# Fitting a nanobody to a DUF2141 domain-containing protein

A methionine on a beta strand offers a flexible, oily side chain amid a site rich in lysines and asparagines. It belongs to our target, a DUF2141 domain-containing protein from a Saprospiraceae bacterium. All structures and outcomes here come from computed models of the interface, not from measurements.

Target sequence: MKHLLTTIAIFISLVSFAQTNSLTVTVTNFKNNQGKVMVGIYNGANTFMKKTIYSKVGDIKANTAKVVFENIPDGEFAISLYHDENNNGKLDTGWFGIPKEGYGCSNDAKGNMGPPKYEDAKFQLTDNKSMVIKLN

Starting nanobody: QVQLQESGGGLVQAGGSLRLSCAASGTIDDDISDGWYRQAPGKQREWVAGIYSDGDTTYADFVKGRFTISRDNAKNTVFLQMNSLKPEDTAVYYCNRADPFDIGSPDPWGKGTQVTVSS

Predicted starting complex, target first:
Amino acid sequence: MKHLLTTIAIFISLVSFAQTNSLTVTVTNFKNNQGKVMVGIYNGANTFMKKTIYSKVGDIKANTAKVVFENIPDGEFAISLYHDENNNGKLDTGWFGIPKEGYGCSNDAKGNMGPPKYEDAKFQLTDNKSMVIKLN
Amino acid sequence: QVQLQESGGGLVQAGGSLRLSCAASGTIDDDISDGWYRQAPGKQREWVAGIYSDGDTTYADFVKGRFTISRDNAKNTVFLQMNSLKPEDTAVYYCNRADPFDIGSPDPWGKGTQVTVSS
Repeated sequence: MKHLLTTIAIFISLVSFAQTNSLTVTVTNFKNNQGKVMVGIYNGANTFMKKTIYSKVGDIKANTAKVVFENIPDGEFAISLYHDENNNGKLDTGWFGIPKEGYGCSNDAKGNMGPPKYEDAKFQLTDNKSMVIKLN
Repeated sequence: QVQLQESGGGLVQAGGSLRLSCAASGTIDDDISDGWYRQAPGKQREWVAGIYSDGDTTYADFVKGRFTISRDNAKNTVFLQMNSLKPEDTAVYYCNRADPFDIGSPDPWGKGTQVTVSS
């Protein structure tokens, strides 16, 4: 008896969805748990520390905060964040624009005689990412 | 250009209530932080209450439990419900709207609304 073998070609249709990533930011070295952490994500030097593309307000517990951003496309970004200890919703600065409150950037970027620069803080996001930013 | 206009102040007896409103002109941004401040004669302006972009609220210790801040984004309006008012609450009340992520821009102030609490 000859069995007719029928080959069924299964065509897997590739449905292209826009890739998105999660970005987890853990902030450490809070001097107390009062207030909030203000976390900003920027996508260019001309907007850095002026206009975020994403932002979140984070809660502080045990001198640490964890903020998760979902649905972030692949791209180049920088993070700037600060401890809004006095609940005024702004970064308080002192002489020469130097922050008075706890402050941090991606890549541990620090200013040299001024605020940090986007070029020092920038990073590529191409997959899910976790980072730790220590307040100064 | 953002303009702020406070309203709802007036004369009220101790123990009474008032509801302040702050109408803002301009486009609502997801990054807005709003606050209420007050200034009594001969004193510095002091923070009273705040509401963050995520809707969380914070209060100064001296008004805790008596005042409630809220925001109606559809009306671009921030409120301060003031209950159990005391003569010490007599002041001009100001709202302020900040972009917490634009650290170089001046923040606008409204003209204020007078609250007077009689004993």

Residues are numbered sequentially along each chain, not by an antibody scheme. The methionine is target M38, and binder Y52 in CDR2 and P100 and F101 in CDR3 gather around it. Farther out, binder D29, D56 and D107 form salt bridges with target K51, K36 and K90, respectively.

Every mutation is in the binder. Each design is built on and compared with the reference, the best design so far, which begins as the starting nanobody.

## Y52W and D107E

What happens with a larger ring in CDR2 and a longer acid in CDR3? Predicted affinity falls, and neither mutation is kept. Binder Y52 rests against target K36, M38 and V57 and hydrogen bonds to D84 and N87, while binder D107 pairs with target K90. The mutant cannot be placed reliably. Tryptophan lacks tyrosine's hydroxyl, a plausible cost, though the longer acid may also matter.

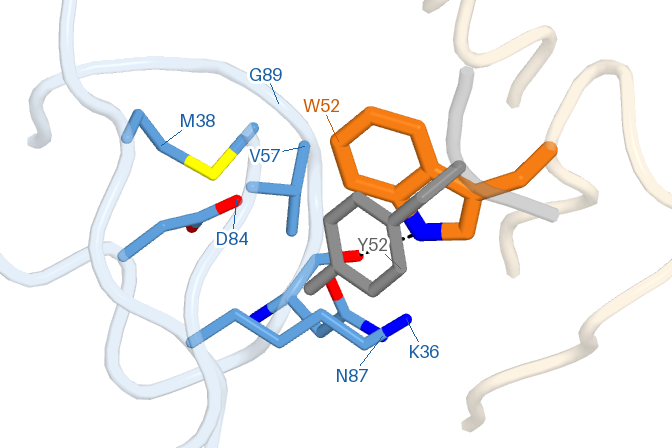
Y52W near target K36, M38, V57, D84 and N87, with the old side chain gray, the new one orange and target residues blue. Each close-up shows one of several predicted models, with close polar atoms joined by dashes; a bond that most other predictions lack is treated as absent in the text.

## A98H and S105A

How do a histidine and an alanine fare in CDR3? Predicted affinity rises, and this design becomes the reference. Binder A98 only grazes target G89, whereas H98 hydrogen bonds to its backbone and lies against G89 and K90. Position 105 makes no lasting contact either way, so histidine is the likelier contributor, though it is not tested alone. Elsewhere, binder I103 gains contact with target Y82, and binder F101 loses a backbone hydrogen bond to target K50.

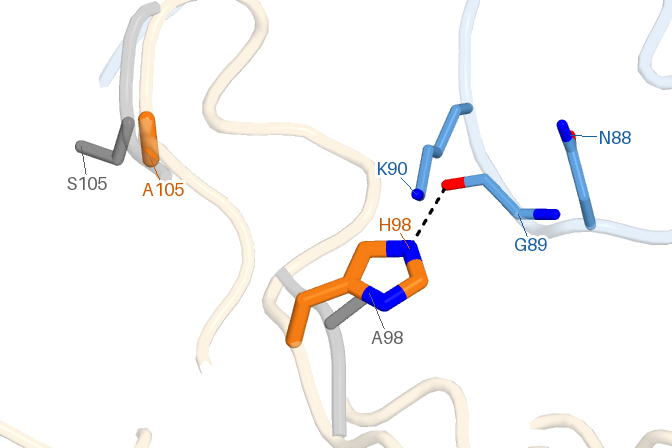
A98H and S105A, shown with target N88, G89 and K90.

## F101Y and D102S

What if the CDR3 phenylalanine gains a hydroxyl and its neighbor loses a charge? The design is expected to be a far weaker binder, so the reference stands. Binder F101 lies across target M38, V39, G40, T52 and S55, its backbone bonding to Y42, and binder D102 touches target K50. No trustworthy arrangement emerges for the mutant. Target G40, lacking a side chain, may leave a hollow that fits a phenyl ring with little to spare.

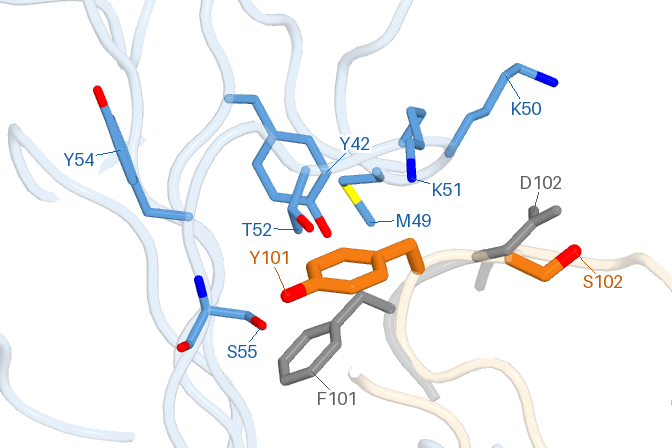
F101Y and D102S laid onto the reference pose, near target Y42, K50, T52 and S55.

## D54N and F101I

Can isoleucine stand in for that ring while a CDR2 acid becomes an amide? Predicted affinity is much lower, and the design is dropped. Binder D54 only brushes target V57, so F101 has much more to lose. The new contacts are uncertain, but a branched side chain probably cannot cover the target strand as a flat ring does.

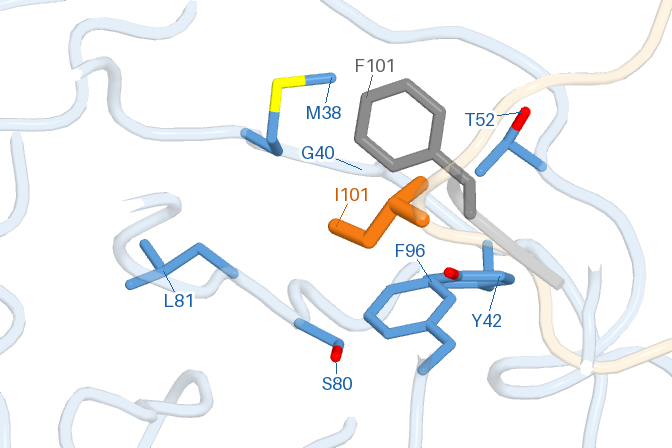
F101I with target M38, G40, Y42 and T52.

## H98Y, P100N and I103T

What follows from placing tyrosine, asparagine and threonine along CDR3? Predicted affinity falls sharply, and none is kept. In the reference, binder H98 bonds to target G89, P100 meets target M38 and G89, and I103 nestles against target M49, Y82 and L91. The mutant has no dependable placement. Polar replacements may suit those oily contacts poorly, and losing proline may loosen the loop.

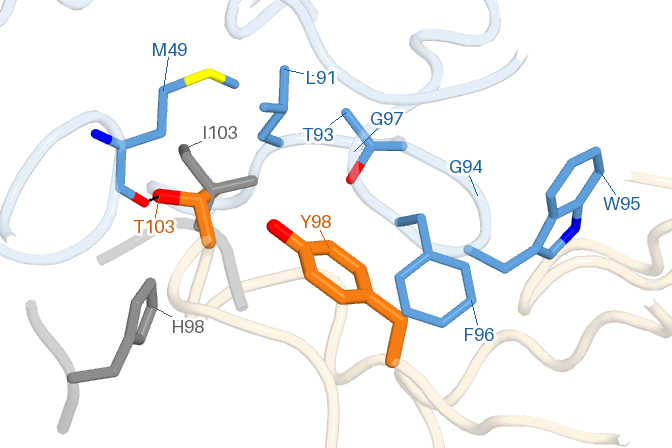
I103T and H98Y with target M49, L91 and T93.

## D31Y, Y52I and D56N

Suppose CDR1 gains a tyrosine while CDR2 gives up a tyrosine and a charge? Predicted affinity is lower, leaving the reference in place. Binder D31 hydrogen bonds to target T52 and S55, but Y31 finds no steady partner. Binder I52 touches target V57 without tyrosine's bonds to D84 and N87, and binder N56 loses the salt bridge to target K36. Any of these polar losses could contribute.

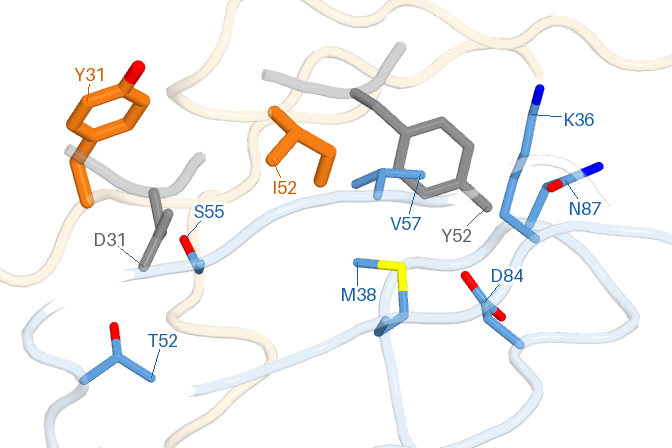
Y52I and D31Y with target T52, S55, V57, D84 and N87.

## F101L, I103R and D107H

How does CDR3 respond to leucine, arginine and histidine? A much weaker binder is expected, and it is set aside. The mutations remove the ring over target G40, the hydrocarbon against target M49 and L91, and the acid facing target K90. The resulting pose is unresolved, though added positive charge plausibly sits badly among the target's lysines.

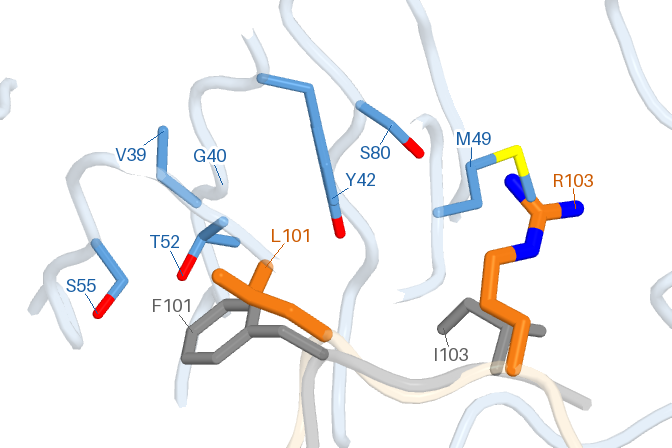
F101L and I103R laid onto the reference pose, near target G40, Y42, M49 and T52.

## Y52S and F101Q

Can polar side chains replace the rings at 52 and 101? Predicted affinity falls steeply, so both rings stay. Each normally leans on target M38, and the model cannot settle the mutant against the target. Serine is probably too short to reach target D84 and N87, while glutamine offers little nonpolar surface.

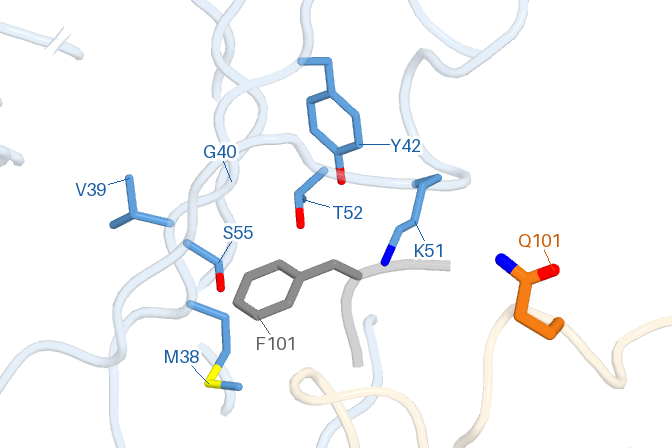
F101Q laid onto the reference pose, near target M38, V39, G40 and Y42.

## T58I and F101L

What about two aliphatic side chains, one in CDR2 and one in CDR3? Predicted affinity is far lower, and the reference holds. Binder T58 rests on target N87, a modest contact beside the broad footprint of F101. With no credible mutant pose, we can only infer that hydrophobicity at 101 is insufficient without the ring's shape.

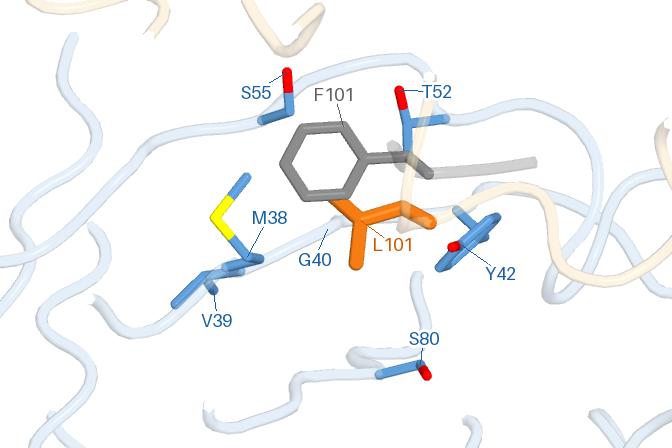
F101L with target M38, V39, G40, T52 and S55.

## D29E, S33G and D102N

Do small adjustments to CDR1 and CDR3 register? Predicted affinity falls, and they are discarded. Binder E29 keeps the salt bridge to target K51, and N102 still touches target K50. Binder G33 loses serine's faint contact with target N88 and G89, and binder D31 loses its bond to target T52. Glycine may make CDR1 floppier, but the contacts explain this result only partly.

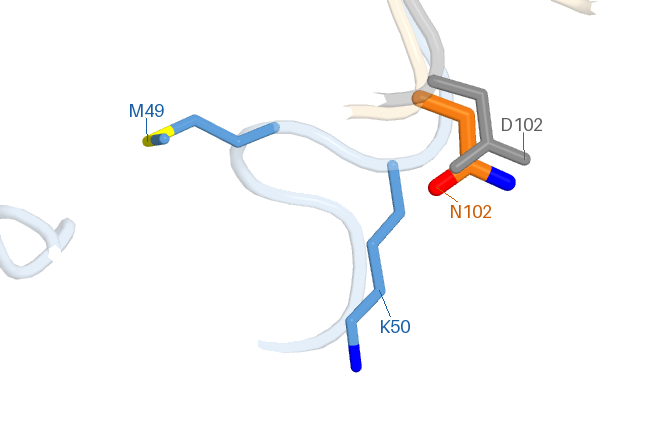
D102N beside target M49 and K50.

## Y52F and F101V

What if position 52 loses its hydroxyl and 101 shrinks to valine? This is expected to be a far weaker binder and is not kept. Its position on the target is uncertain. Phenylalanine cannot reproduce tyrosine's side-chain hydrogen bonding near target D84 and N87, and valine probably cannot span the surface from target M38 to S55.

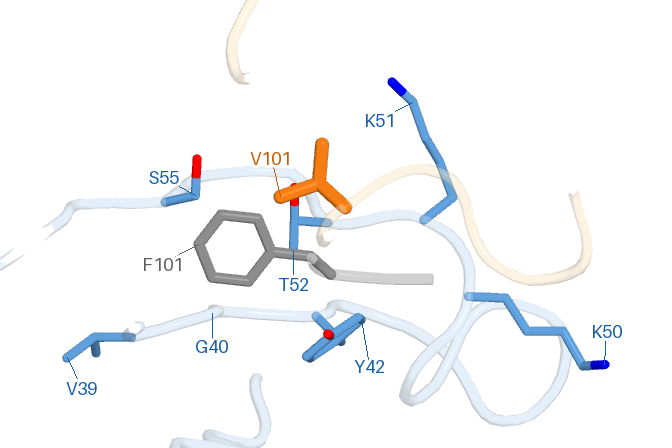
F101V laid onto the reference pose, near target V39, G40, T52 and S55.

## S33F, S53F and D56E

What comes of turning two serines into phenylalanines and lengthening an acid? Predicted affinity is higher, and all three mutations enter the reference. The serines hardly reach the target. Now binder F33 in CDR1 covers target N88 and G89, and F53 in CDR2 lies along target S55, K56 and V57. Binder E56, like the aspartate before it, pairs with target K36 near the like-charged D59. The added packing is therefore the likelier source of the gain.

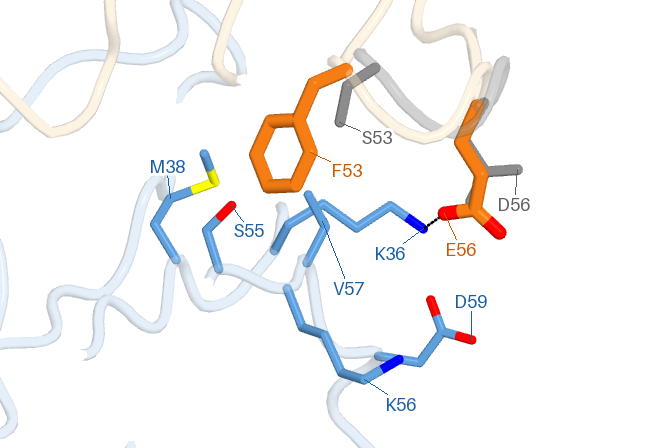
D56E and S53F with target K36, S55, K56, V57 and D59.

## Y52F and P100L

How does phenylalanine at 52 fare alongside leucine at 100? Predicted affinity falls, so the reference is unchanged. Binder F52 retains only target M38, losing the bonds to D84 and N87. Binder L100 keeps its backbone bond to target Y82 and its contact with G89, but leaves M38. Binder F53 also slips off target S55 and K56. New contacts from binder W47 to target N88 and binder T58 to target N87 apparently do not compensate.

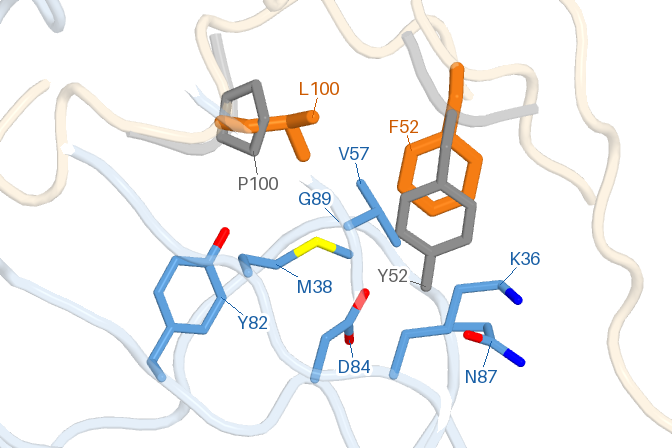
Y52F and P100L with target M38, Y82, D84, N87 and G89.

## F53L and F101V

Can leucine and valine do the work of two phenylalanines? Predicted affinity is much lower, and both are rejected. The reference rings cover adjoining surfaces, F53 around target V57 and F101 around target G40, with both reaching S55. The mutant gives no reliable contacts, but the smaller side chains presumably leave these strands poorly covered.

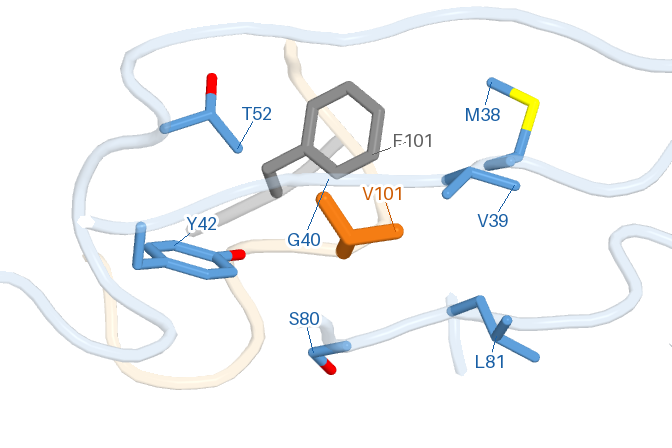
F101V with target M38, V39, G40 and Y42.

## D99L and D102S

What happens when CDR3 sheds two acids? Predicted affinity is about the same, and the reference is retained. Binder D99 only skims target K50 and K51, L99 makes no steady contact, and S102 still meets target K50. Small gains, including a backbone bond from binder F101 to target K50, accompany lost contact between binder P100 and target G89. Neither charge seems essential, which points to F101Y as the main problem in its earlier pairing with D102S.

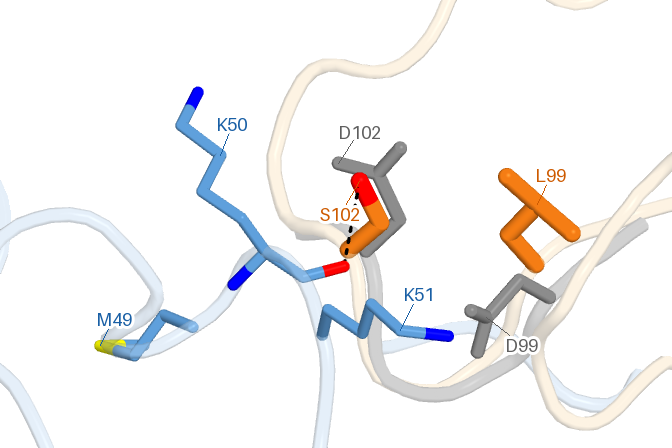
D102S and D99L with target M49, K50 and K51.

## F33G and F53S

What if positions 33 and 53 become very small? Predicted affinity falls a long way, so the phenylalanines remain. Glycine and serine are unlikely to replace their packing on target N88 and G89 and on target S55 to V57. The mutant has no convincing pose, and the result supports the pair of rings without telling us which matters more.

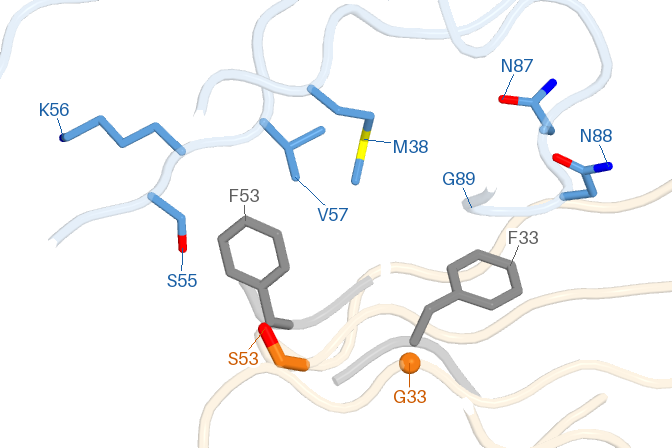
F53S and F33G with target S55, K56, V57, N88 and G89.

## D54N and D99N

Does it matter if two aspartates become neutral amides of similar size? The design is expected to be a stronger binder and becomes the reference. Binder N54 rests on target V57 as D54 does, and N99 still only grazes target K50. Binder F101 regains its backbone bond to K50, but so does the design with D99L and D102S, without benefit, so the contacts leave the gain largely unexplained. The result also suggests that F101I drives the earlier loss involving D54N.

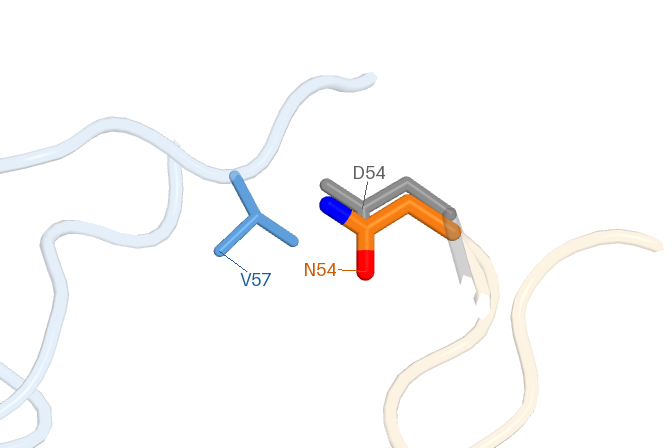
D54N beside target V57.

## F33M, Y52L and H98E

How do methionine, leucine and glutamate compare with three rings? Predicted affinity is lower, and the reference stays. Binder M33 keeps target G89 but trades N87 and N88 for M38. Binder L52 loses target M38 and the bonds to D84 and N87, and binder P100 also leaves M38. Binder E98 gains a salt bridge to target K90 but gives up the backbone bond to G89. The new charge pair seems unable to offset these losses.

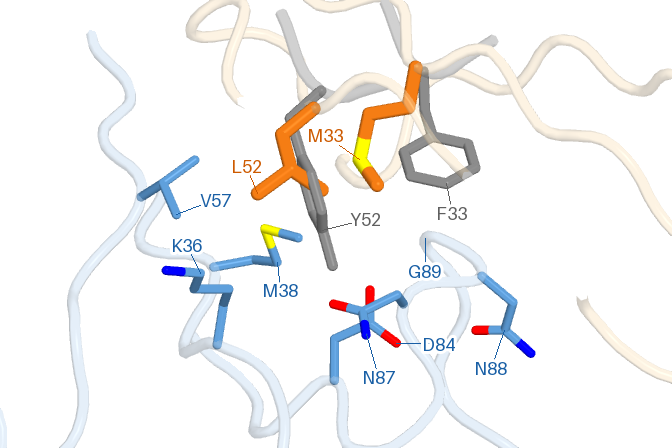
Y52L and F33M with target M38, D84, N87, N88 and G89.

## What this target wants from a binder

The best design carries S33F, S53F, D54N, D56E, A98H, D99N and S105A. Its predicted affinity is far higher than the starting nanobody's, and its interface is modelled with moderate confidence.

Final sequence: QVQLQESGGGLVQAGGSLRLSCAASGTIDDDIFDGWYRQAPGKQREWVAGIYFNGETTYADFVKGRFTISRDNAKNTVFLQMNSLKPEDTAVYYCNRHNPFDIGAPDPWGKGTQVTVSS

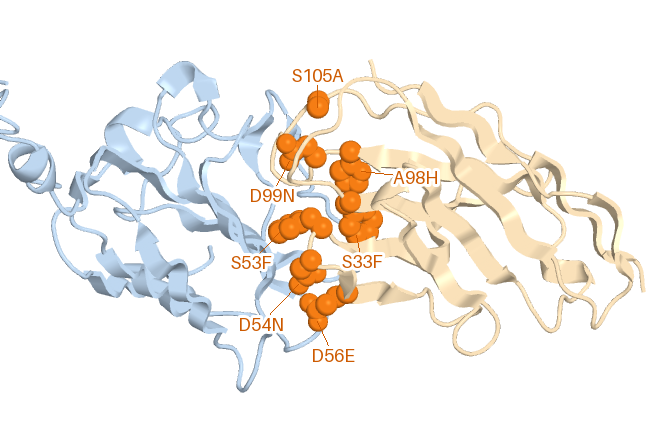
The whole final complex, with the target pale blue, the binder pale orange and side chains that differ from the start as orange spheres.

The predictions favor phenylalanine at binder position 101, over target M38 to G40, and tyrosine at 52, combining packing with hydrogen bonds to target D84 and N87. Every design replacing either has lower predicted affinity, always by a large margin at 101, although each also carries other mutations.

Around this core, they favor aromatic rings at binder 33 and 53, histidine at 98 to bond with the backbone of target G89, and nonpolar P100 and I103. The favored design keeps acids with definite partners: binder D31 with target T52 and S55, E56 with target K36, and D107 with target K90. At binder 54 and 99, where the acids form no salt bridge, a pair of neutral amides is preferred.

The predictions argue against shrinking the interface rings, adding a hydroxyl at 101 or removing the one at 52, and putting polar or charged side chains against the oily patch of target M49 and L91.